Interviewer: The target is a STAS/SEC14 domain-containing protein from Streptomyces.

Target sequence: MDIRETRGTTVHEIDATGLPTPEAQDLILRELRTLTERAAPFAAVLLMPAPEERPAGAPATDRIRALKELRPGLTVHCRGLAFVAPADIPEERARALHSSDSLWGCPTTATQDAEAARTWVRSR

Starting nanobody, numbered sequentially along the chain: QLQLVESGGGLVQAGGSLRLSCTASGSTYYMGWFRQGPGKEREFVAVITTDDGTTYYVDSVKGRFTISRDNAKNTLYLQMNSLKSEDTAVYYCAAITPENLFTMYWGKGTRVTVSS

The predicted pose of the binder on its target:
């Protein structure tokens, strides 16, 4: 049943807090793939763990490929991704969590304020 | 820990040119330039991917700025031509590593001032 209150755009919240960075990335890429496969407009708030200062050195080739495969579907269907860093870390550390429209192929924003992120995605 | 070191900023007359450089201390996937003008938010300028060389530019610089990279030297360039007063800003080098697509590393910035 289609709910038309947001002009067909669904709003999602993906909680990756509490995960190590590699697992958080894999969860988010997997969930975004699922959303794009619905072939309908969506936007999402992404709750992220604190940025790691010394990330694992393992090659990330599979994640780069997954992002490249995902990007066309994001461009067509995703109205916005809001990346949310934990509110309880210093702003300087949170600044490393940065969005990039060109990387994701859709509008993005980054903040430590989860409610601002929810407001932003609802306006998409 | 990825480190980014910018150089090449300075004072230039409107219509002039400058070339910015940024050297990275390690592997990158996405490198680019952002800028912050007086009293403004930091804004995207240009990026290039290190795997296939795909480039993206903000509309206001298309045709005037060219981003490029020397992979052997791990060095990013921004050739800025036909400079305008609105290009006055601190220019920041930025990069994403292959290991963490969600974290952007930032340089300290280099100042560009365009006088009329």
């Amino acid at each position: 049943m289609d709910i038309r209150e947001t002009r067909g755009t669904t709003v999602h919240e993906i909680d990756a807090t509490g995960l190590p960075t590699p697992e958080a990335q894999d969860l988010i890429l997997r969930e975004l793939r699922t959303l794009t496969e619905r072939a309908a407009p969506f936007a999402a708030v992404l709750l992220m763990p604190a940025p790691e200062e010394r990330p694992a050195g393992a090659p990330a080739t599979d994640r780069i490929r997954a992002l490249k495969e995902l990007r066309p579907g994001l461009t067509v269907h995703c109205r916005g991704l809001a990346f949310v860093a934990p509110a309880d870390i210093p702003e300087e550390r949170a600044r490393a969590l940065h969005s990039s429209d060109s990387l994701w192929g859709c509008p993005t924003t980054a903040t430590q304020d989860a409610e601002a992120a929810r407001t932003w995605v609802r306006s998409r | 820990q990825l480190q980014l070191v910018e150089s090449g900023g300075g004072l230039v007359q409107a219509g002039g040119s400058l070339r910015l450089s940024c050297t990275a201390s390690g592997s990158t996937y996405y490198m680019g330039w952002f800028r912050q003008g007086p009293g403004k938010e930091r804004e995207f300028v240009a990026v290039i991917t290190t795997d296939d060389g795909t480039t993206y530019y903000v509309d206001s610089v298309k045709g005037r700025f060219t981003i490029s990279r020397d992979n052997a030297k791990n060095t990013l360039y921004l050739q800025m031509n036909s400079l305008k007063s609105e290009d006055t800003a601190v220019y920041y080098c930025a990069a994403i590593t292959p290991e963490n697509l969600f974290t952007m590393y930032w340089g300290k910035g280099t100042r560009v001032t365009v006088s009329s």

Designer: Nothing here is measured; both the structures and the binding effects are computed predictions.

Interviewer: What do the binder edits I96T and T103R do to affinity?

Designer: They reduce predicted affinity. T96 gives up the packing against target L103, while R103 merely keeps the existing contact with target A96. Binder Y30 also loses its side-chain hydrogen bond to target S102.

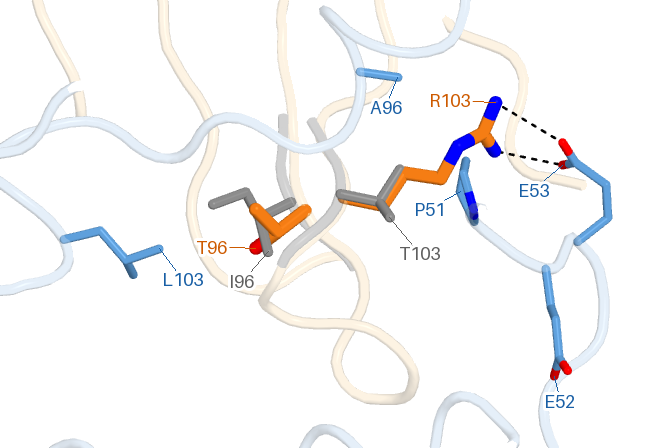
T103R and I96T near target P51, A96 and L103, with old side chains gray, new ones orange and target residues blue. In every panel, a dashed line is a polar contact in that particular model; some don't hold up in repeat predictions, and the text doesn't count them.

Interviewer: Does the candidate with Y29W and N100Y outperform the parent sequence, our best so far?

Designer: No, predicted binding is on par, so neither edit is kept. W29 still rests on target I64 and L103, exchanging K68 for L67. Y100 lies against target T21 and E52, where asparagine only grazed the surface, but the extra contact brings no evident benefit.

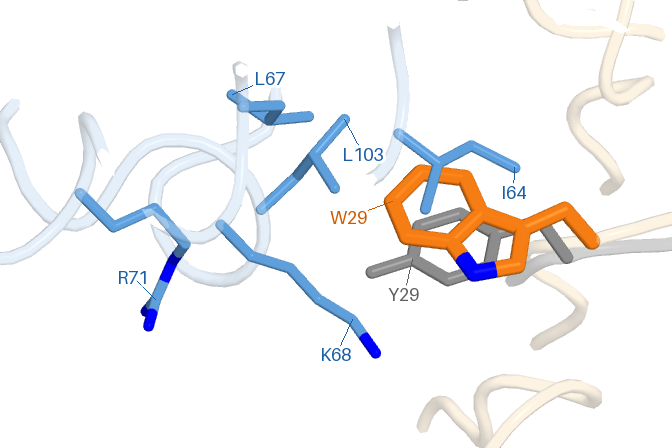
Y29W beside target I64, L67, K68 and L103.

Interviewer: Does F102N with Y105L retain, exceed or fall short of the parent sequence's binding?

Designer: It falls far short in the prediction, with no reliable placement on the target. Binder F102 sat among target Q25, I28, M48, F83 and W104, whereas Y105 only brushed target P55. I suspect a small polar amide cannot satisfy that largely hydrophobic pocket.

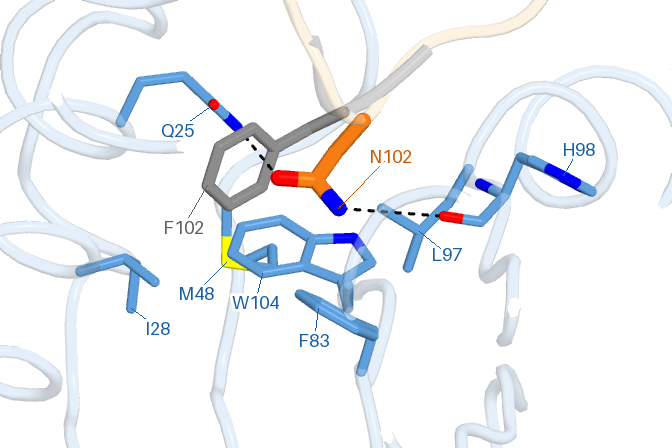
F102N with target I28, M48, F83 and W104.

Interviewer: Say what F102W and Y105R do to the interaction.

Designer: They loosen the modelled interaction. W102 stays in the pocket, adding target A24 and L97 and a backbone bond to H98, but losing W104. R105 finds no stable partner. The larger ring may fit less well, though the contacts don't settle it.

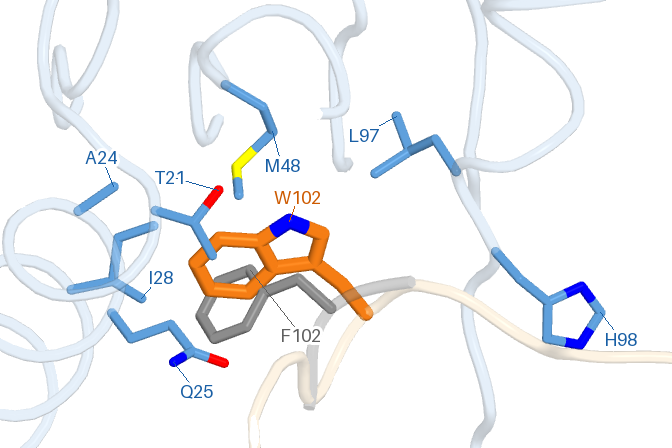
F102W among target A24, Q25, I28, M48 and L97.

Interviewer: Is the candidate with Y30V and D52S a poorer binder?

Designer: Yes, it is predicted to be poorer, and its position is uncertain. Y30 packed against and hydrogen-bonded to target S102 and L103, and D52 formed a salt bridge with target K68. Valine lacks the reach and serine the charge, so either could matter.

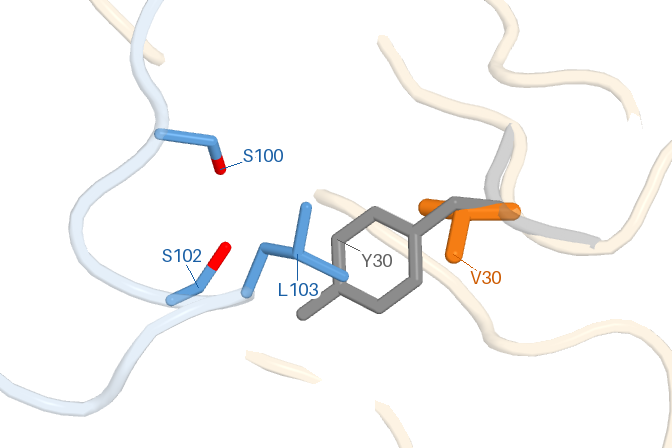
Y30V, overlaid on the earlier design's pose, near target S100, S102 and L103.

Interviewer: What happens to affinity with V47Q and D51Y?

Designer: It is predicted to drop, again without a dependable binding arrangement. V47 hardly met target S102, but D51 paired with target K68, so removing that negative charge is a plausible cause.

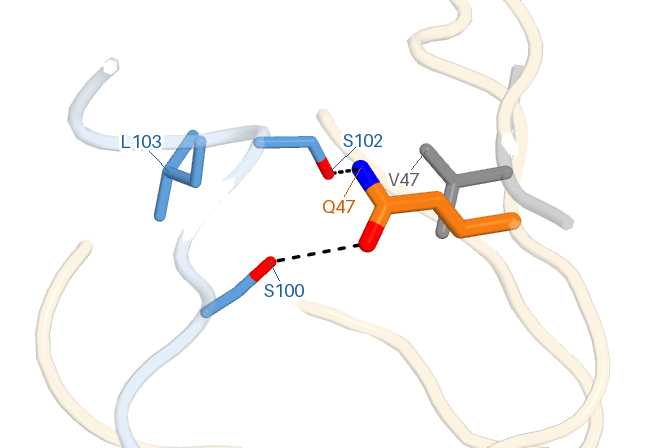
V47Q near target S100, S102 and L103.

Interviewer: Is it correct that N100D with T103Y outperforms the parent sequence?

Designer: Yes, it binds better in the prediction, and both edits carry forward. T103 touched only target A96; Y103 also spreads across A50, P51 and L97 and hydrogen-bonds to the P49 backbone. D100 settles against target T21. A ring with a polar tip seems suited to this proline-rich patch, although the pair shares the credit.

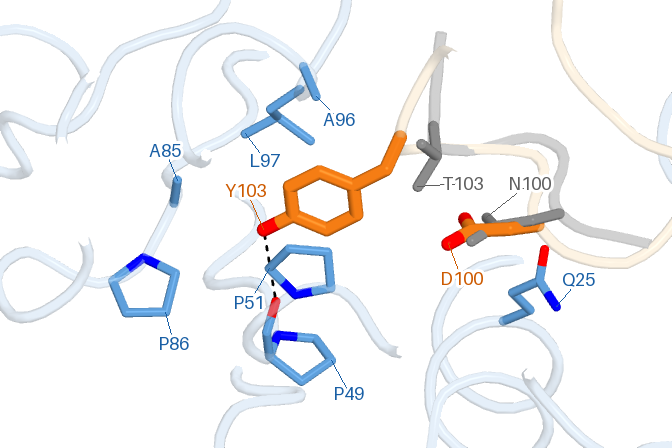
T103Y and N100D with target Q25, P49, P51, A96 and L97.

Interviewer: Do F102I and Y103E retain that binding, exceed it or fall short?

Designer: Predicted binding falls far short. I102 no longer reaches target I28 or W104, and E103 loses target A50, L97 and the bond to P49. The pocket is probably underfilled, and a carboxylate may be unwelcome on the nonpolar patch.

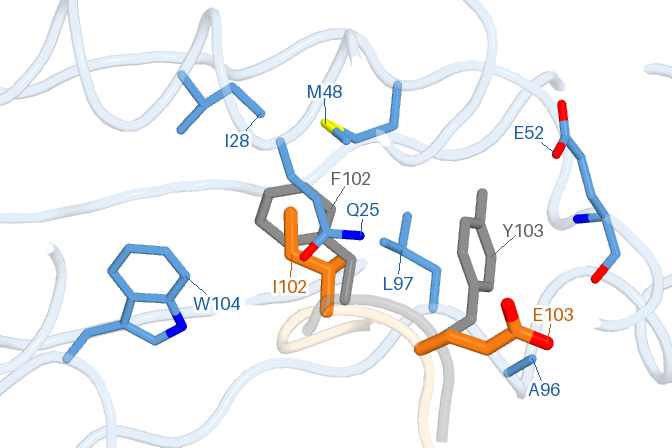
F102I and Y103E with target I28, M48, A96 and W104.

Interviewer: What do T49F and M104F do to the interaction?

Designer: They tighten it in the model and join the parent sequence. T49 had no lasting contact, while F49 reaches target L103. F104 keeps methionine's backbone bond to target A96 and its packing against H98. The rings plausibly bury more surface along this stretch of the target.

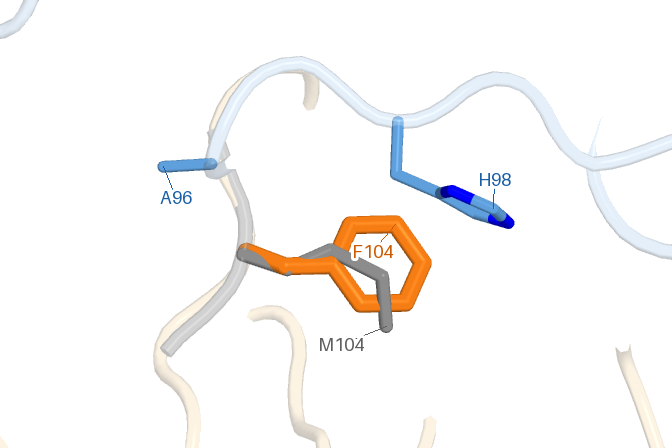
M104F beside target A96 and H98.

Interviewer: Do L101D and F102W make a poorer binder?

Designer: Yes, far poorer by prediction, and the binder shifts position. D101 hydrogen-bonds to target Q25 but gives up leucine's packing against R63, while W102 loses target F83. A charge beside the hydrophobic pocket and extra bulk inside it may both disturb the fit.

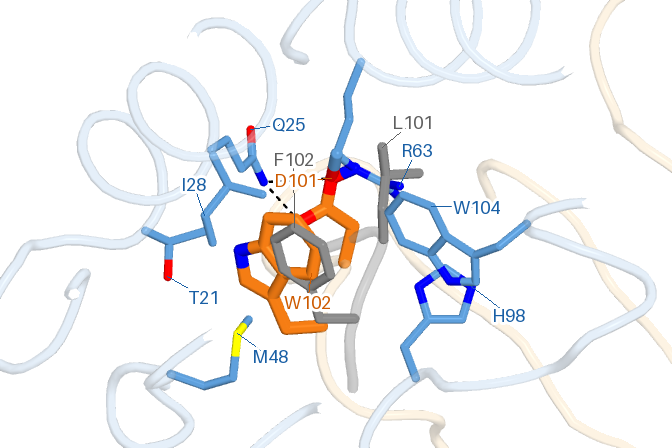
F102W and L101D near target Q25, I28, M48 and R63.

Interviewer: How do Y30G and L101F affect affinity?

Designer: They sharply reduce computed affinity. Glycine abandons Y30's hydrogen bonds to target S100 and S102 and its contact with L103. F101 touches more than leucine did, including target L29, I64 and W104, but that apparently does not compensate.

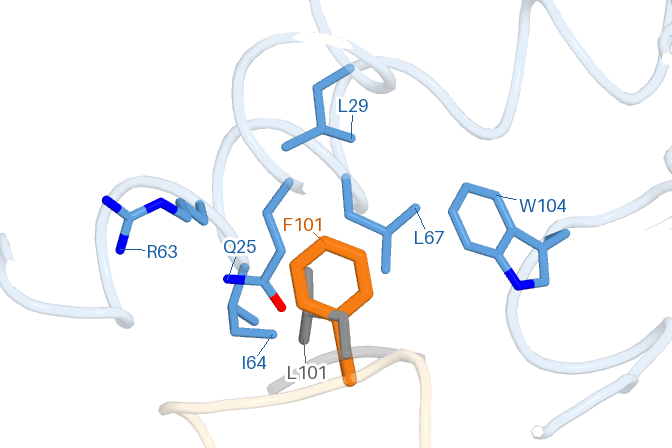
L101F among target Q25, L29, R63, I64 and W104.

Interviewer: Does the candidate with D100N and Y103R outperform the parent sequence?

Designer: No, it is predicted to underperform. N100 keeps the contact with target T21. R103 bonds to the backbone of target E52 but leaves P49, A50, P51 and L97, suggesting that a new hydrogen bond cannot replace the ring's broad packing.

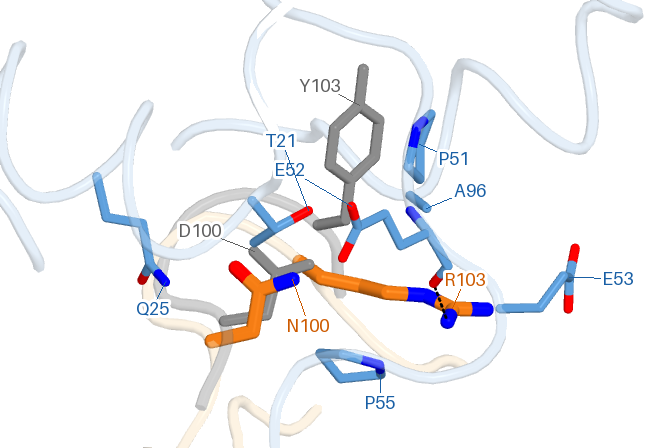
Y103R and D100N near target T21, P51, E52 and A96.

Interviewer: With Y30L and F49H, is binding retained, exceeded or reduced?

Designer: Reduced, in the model. L30 keeps target L103 but cannot make tyrosine's hydrogen bonds to S100 and S102. H49 bonds to target S102 instead of packing against L103. Swapping the polar and nonpolar roles of these positions looks like an uneven trade.

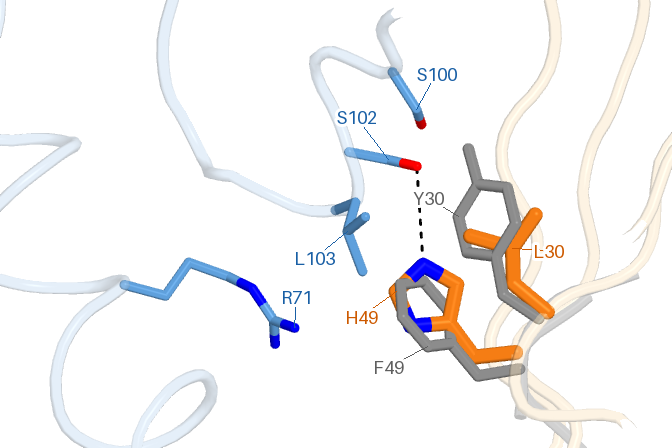
Y30L and F49H with target R71, S100, S102 and L103.

Interviewer: Say what Y103W and F104L do to the interaction.

Designer: They are expected to loosen it. W103 still covers target P51, A96 and L97 but loses A50 and the P49 hydrogen bond. L104 keeps phenylalanine's partners with a smaller side chain. An aromatic ring alone may not suffice at binder position 103.

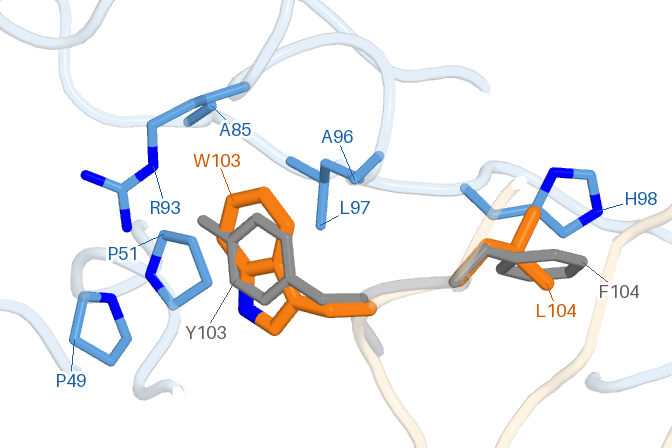
Y103W and F104L near target P49, P51, A96 and H98.

Interviewer: Is the candidate with Y30K and Y103A a poorer binder?

Designer: Yes, predicted to be much poorer. K30 preserves the bonds to target S100 and S102 but not the packing against L103, and A103 reaches only target A96. Losing the surface of both rings is the likely cost.

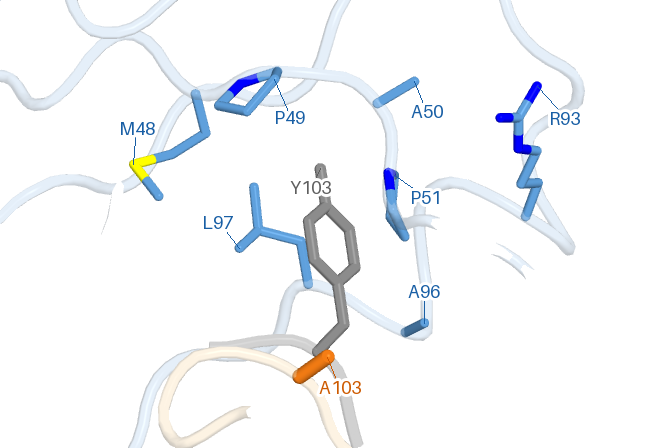
Y103A with target P49, A50, P51, A96 and L97.

Interviewer: What do Y103V and F104Q do to affinity?

Designer: They lower predicted affinity greatly. V103 holds target P51 and A96 but loses P49, A50 and L97. Q104 keeps the same partners as phenylalanine, so I suspect the valine, though glutamine's polarity could contribute.

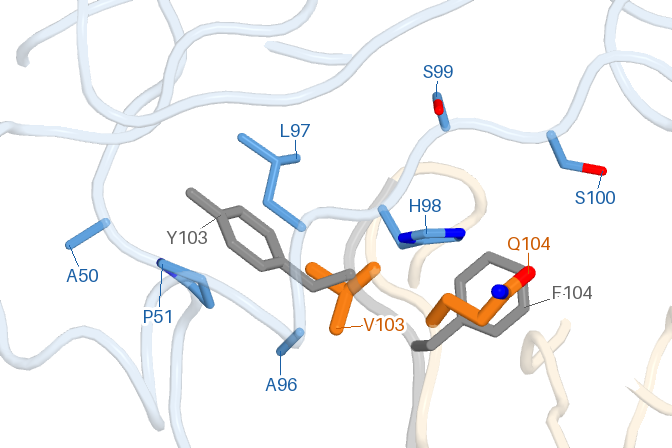
Y103V and F104Q near target P51, A96, L97 and H98.

Interviewer: Is it correct that I96T with F102M outperforms the parent sequence?

Designer: Yes, predicted binding improves, and both edits are kept. M102 exchanges target F83 for L29, retains I28, M48 and W104, and bonds to Q25 through its backbone. A flexible hydrophobic chain may follow the pocket's shape better. T96, like isoleucine in the parent sequence, only skims target L103, though its effect is not separated out.

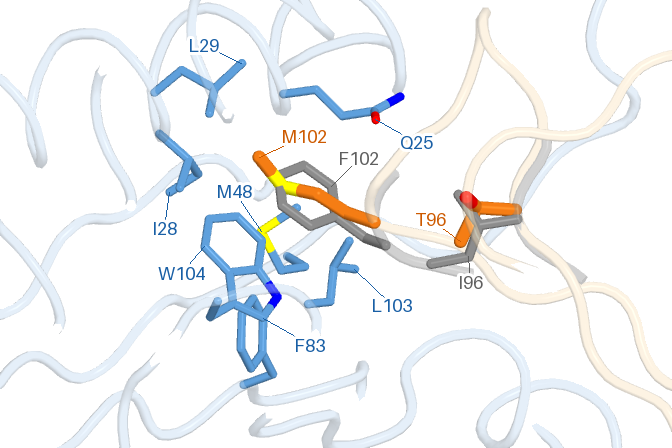
F102M and I96T with target Q25, I28, L29, M48 and L103.

Interviewer: Do Y103R and F104M retain, exceed or fall short of that binding?

Designer: They fall far short in the prediction. R103 again bonds to target E52 instead of P49, and loses T21, Q25, M48 and L97, which tyrosine covers in this parent sequence. M104 keeps the backbone bond to target A96 but sheds the packing against H98, S100 and L103. Both losses probably count.

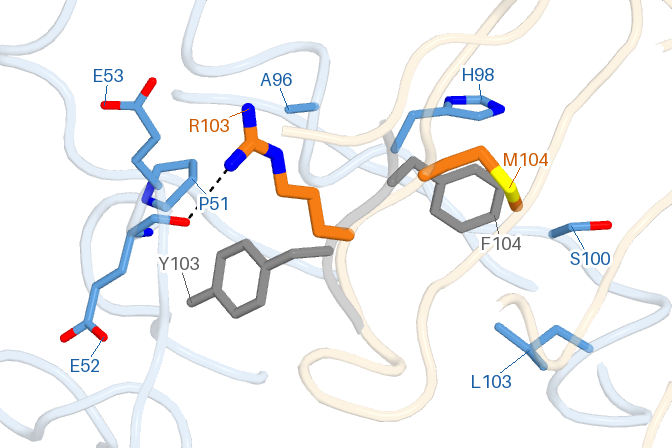
Y103R and F104M near target P51, E52, A96, H98 and L103.

Interviewer: Which design is best overall?

Designer: The one carrying T49F, I96T, N100D, F102M, T103Y and M104F. It has a confidently modelled interface and is predicted to bind far better than the start.

Its sequence: QLQLVESGGGLVQAGGSLRLSCTASGSTYYMGWFRQGPGKEREFVAVIFTDDGTTYYVDSVKGRFTISRDNAKNTLYLQMNSLKSEDTAVYYCAATTPEDLMYFYWGKGTRVTVSS

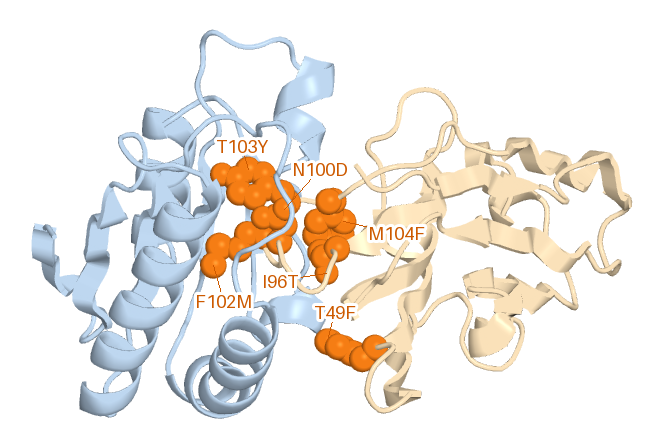
The whole final complex, with the target pale blue, the binder pale orange and side chains that differ from the start as orange spheres.

Interviewer: What does this target want from a binder?

Designer: Because the edits come in pairs, each position's preference is an inference. The predictions favor an interface built around binder positions 101 to 104. Position 102 needs a hydrophobic side chain for the pocket lined by target I28, M48 and W104, with methionine apparently best and phenylalanine workable. Position 103 favors tyrosine, which covers target P51 and L97 while bonding to the P49 backbone. On either side, leucine at 101 lies along target R63, I64 and L67, and phenylalanine at 104 rests on target H98.

Around that core, they favor binder Y30 for target S100, S102 and L103, binder F49 against target L103, and acidic side chains facing positive charges: binder D51 with target K68, and binder D100 with target R54.

They disfavor asparagine, isoleucine or tryptophan at 102, every replacement tried for Y30, L101 or Y103, and removing the acids near target K68. Added contacts alone are a poor guide, since the predictions seem to reward a fitted pocket and tyrosines that both pack and hydrogen-bond.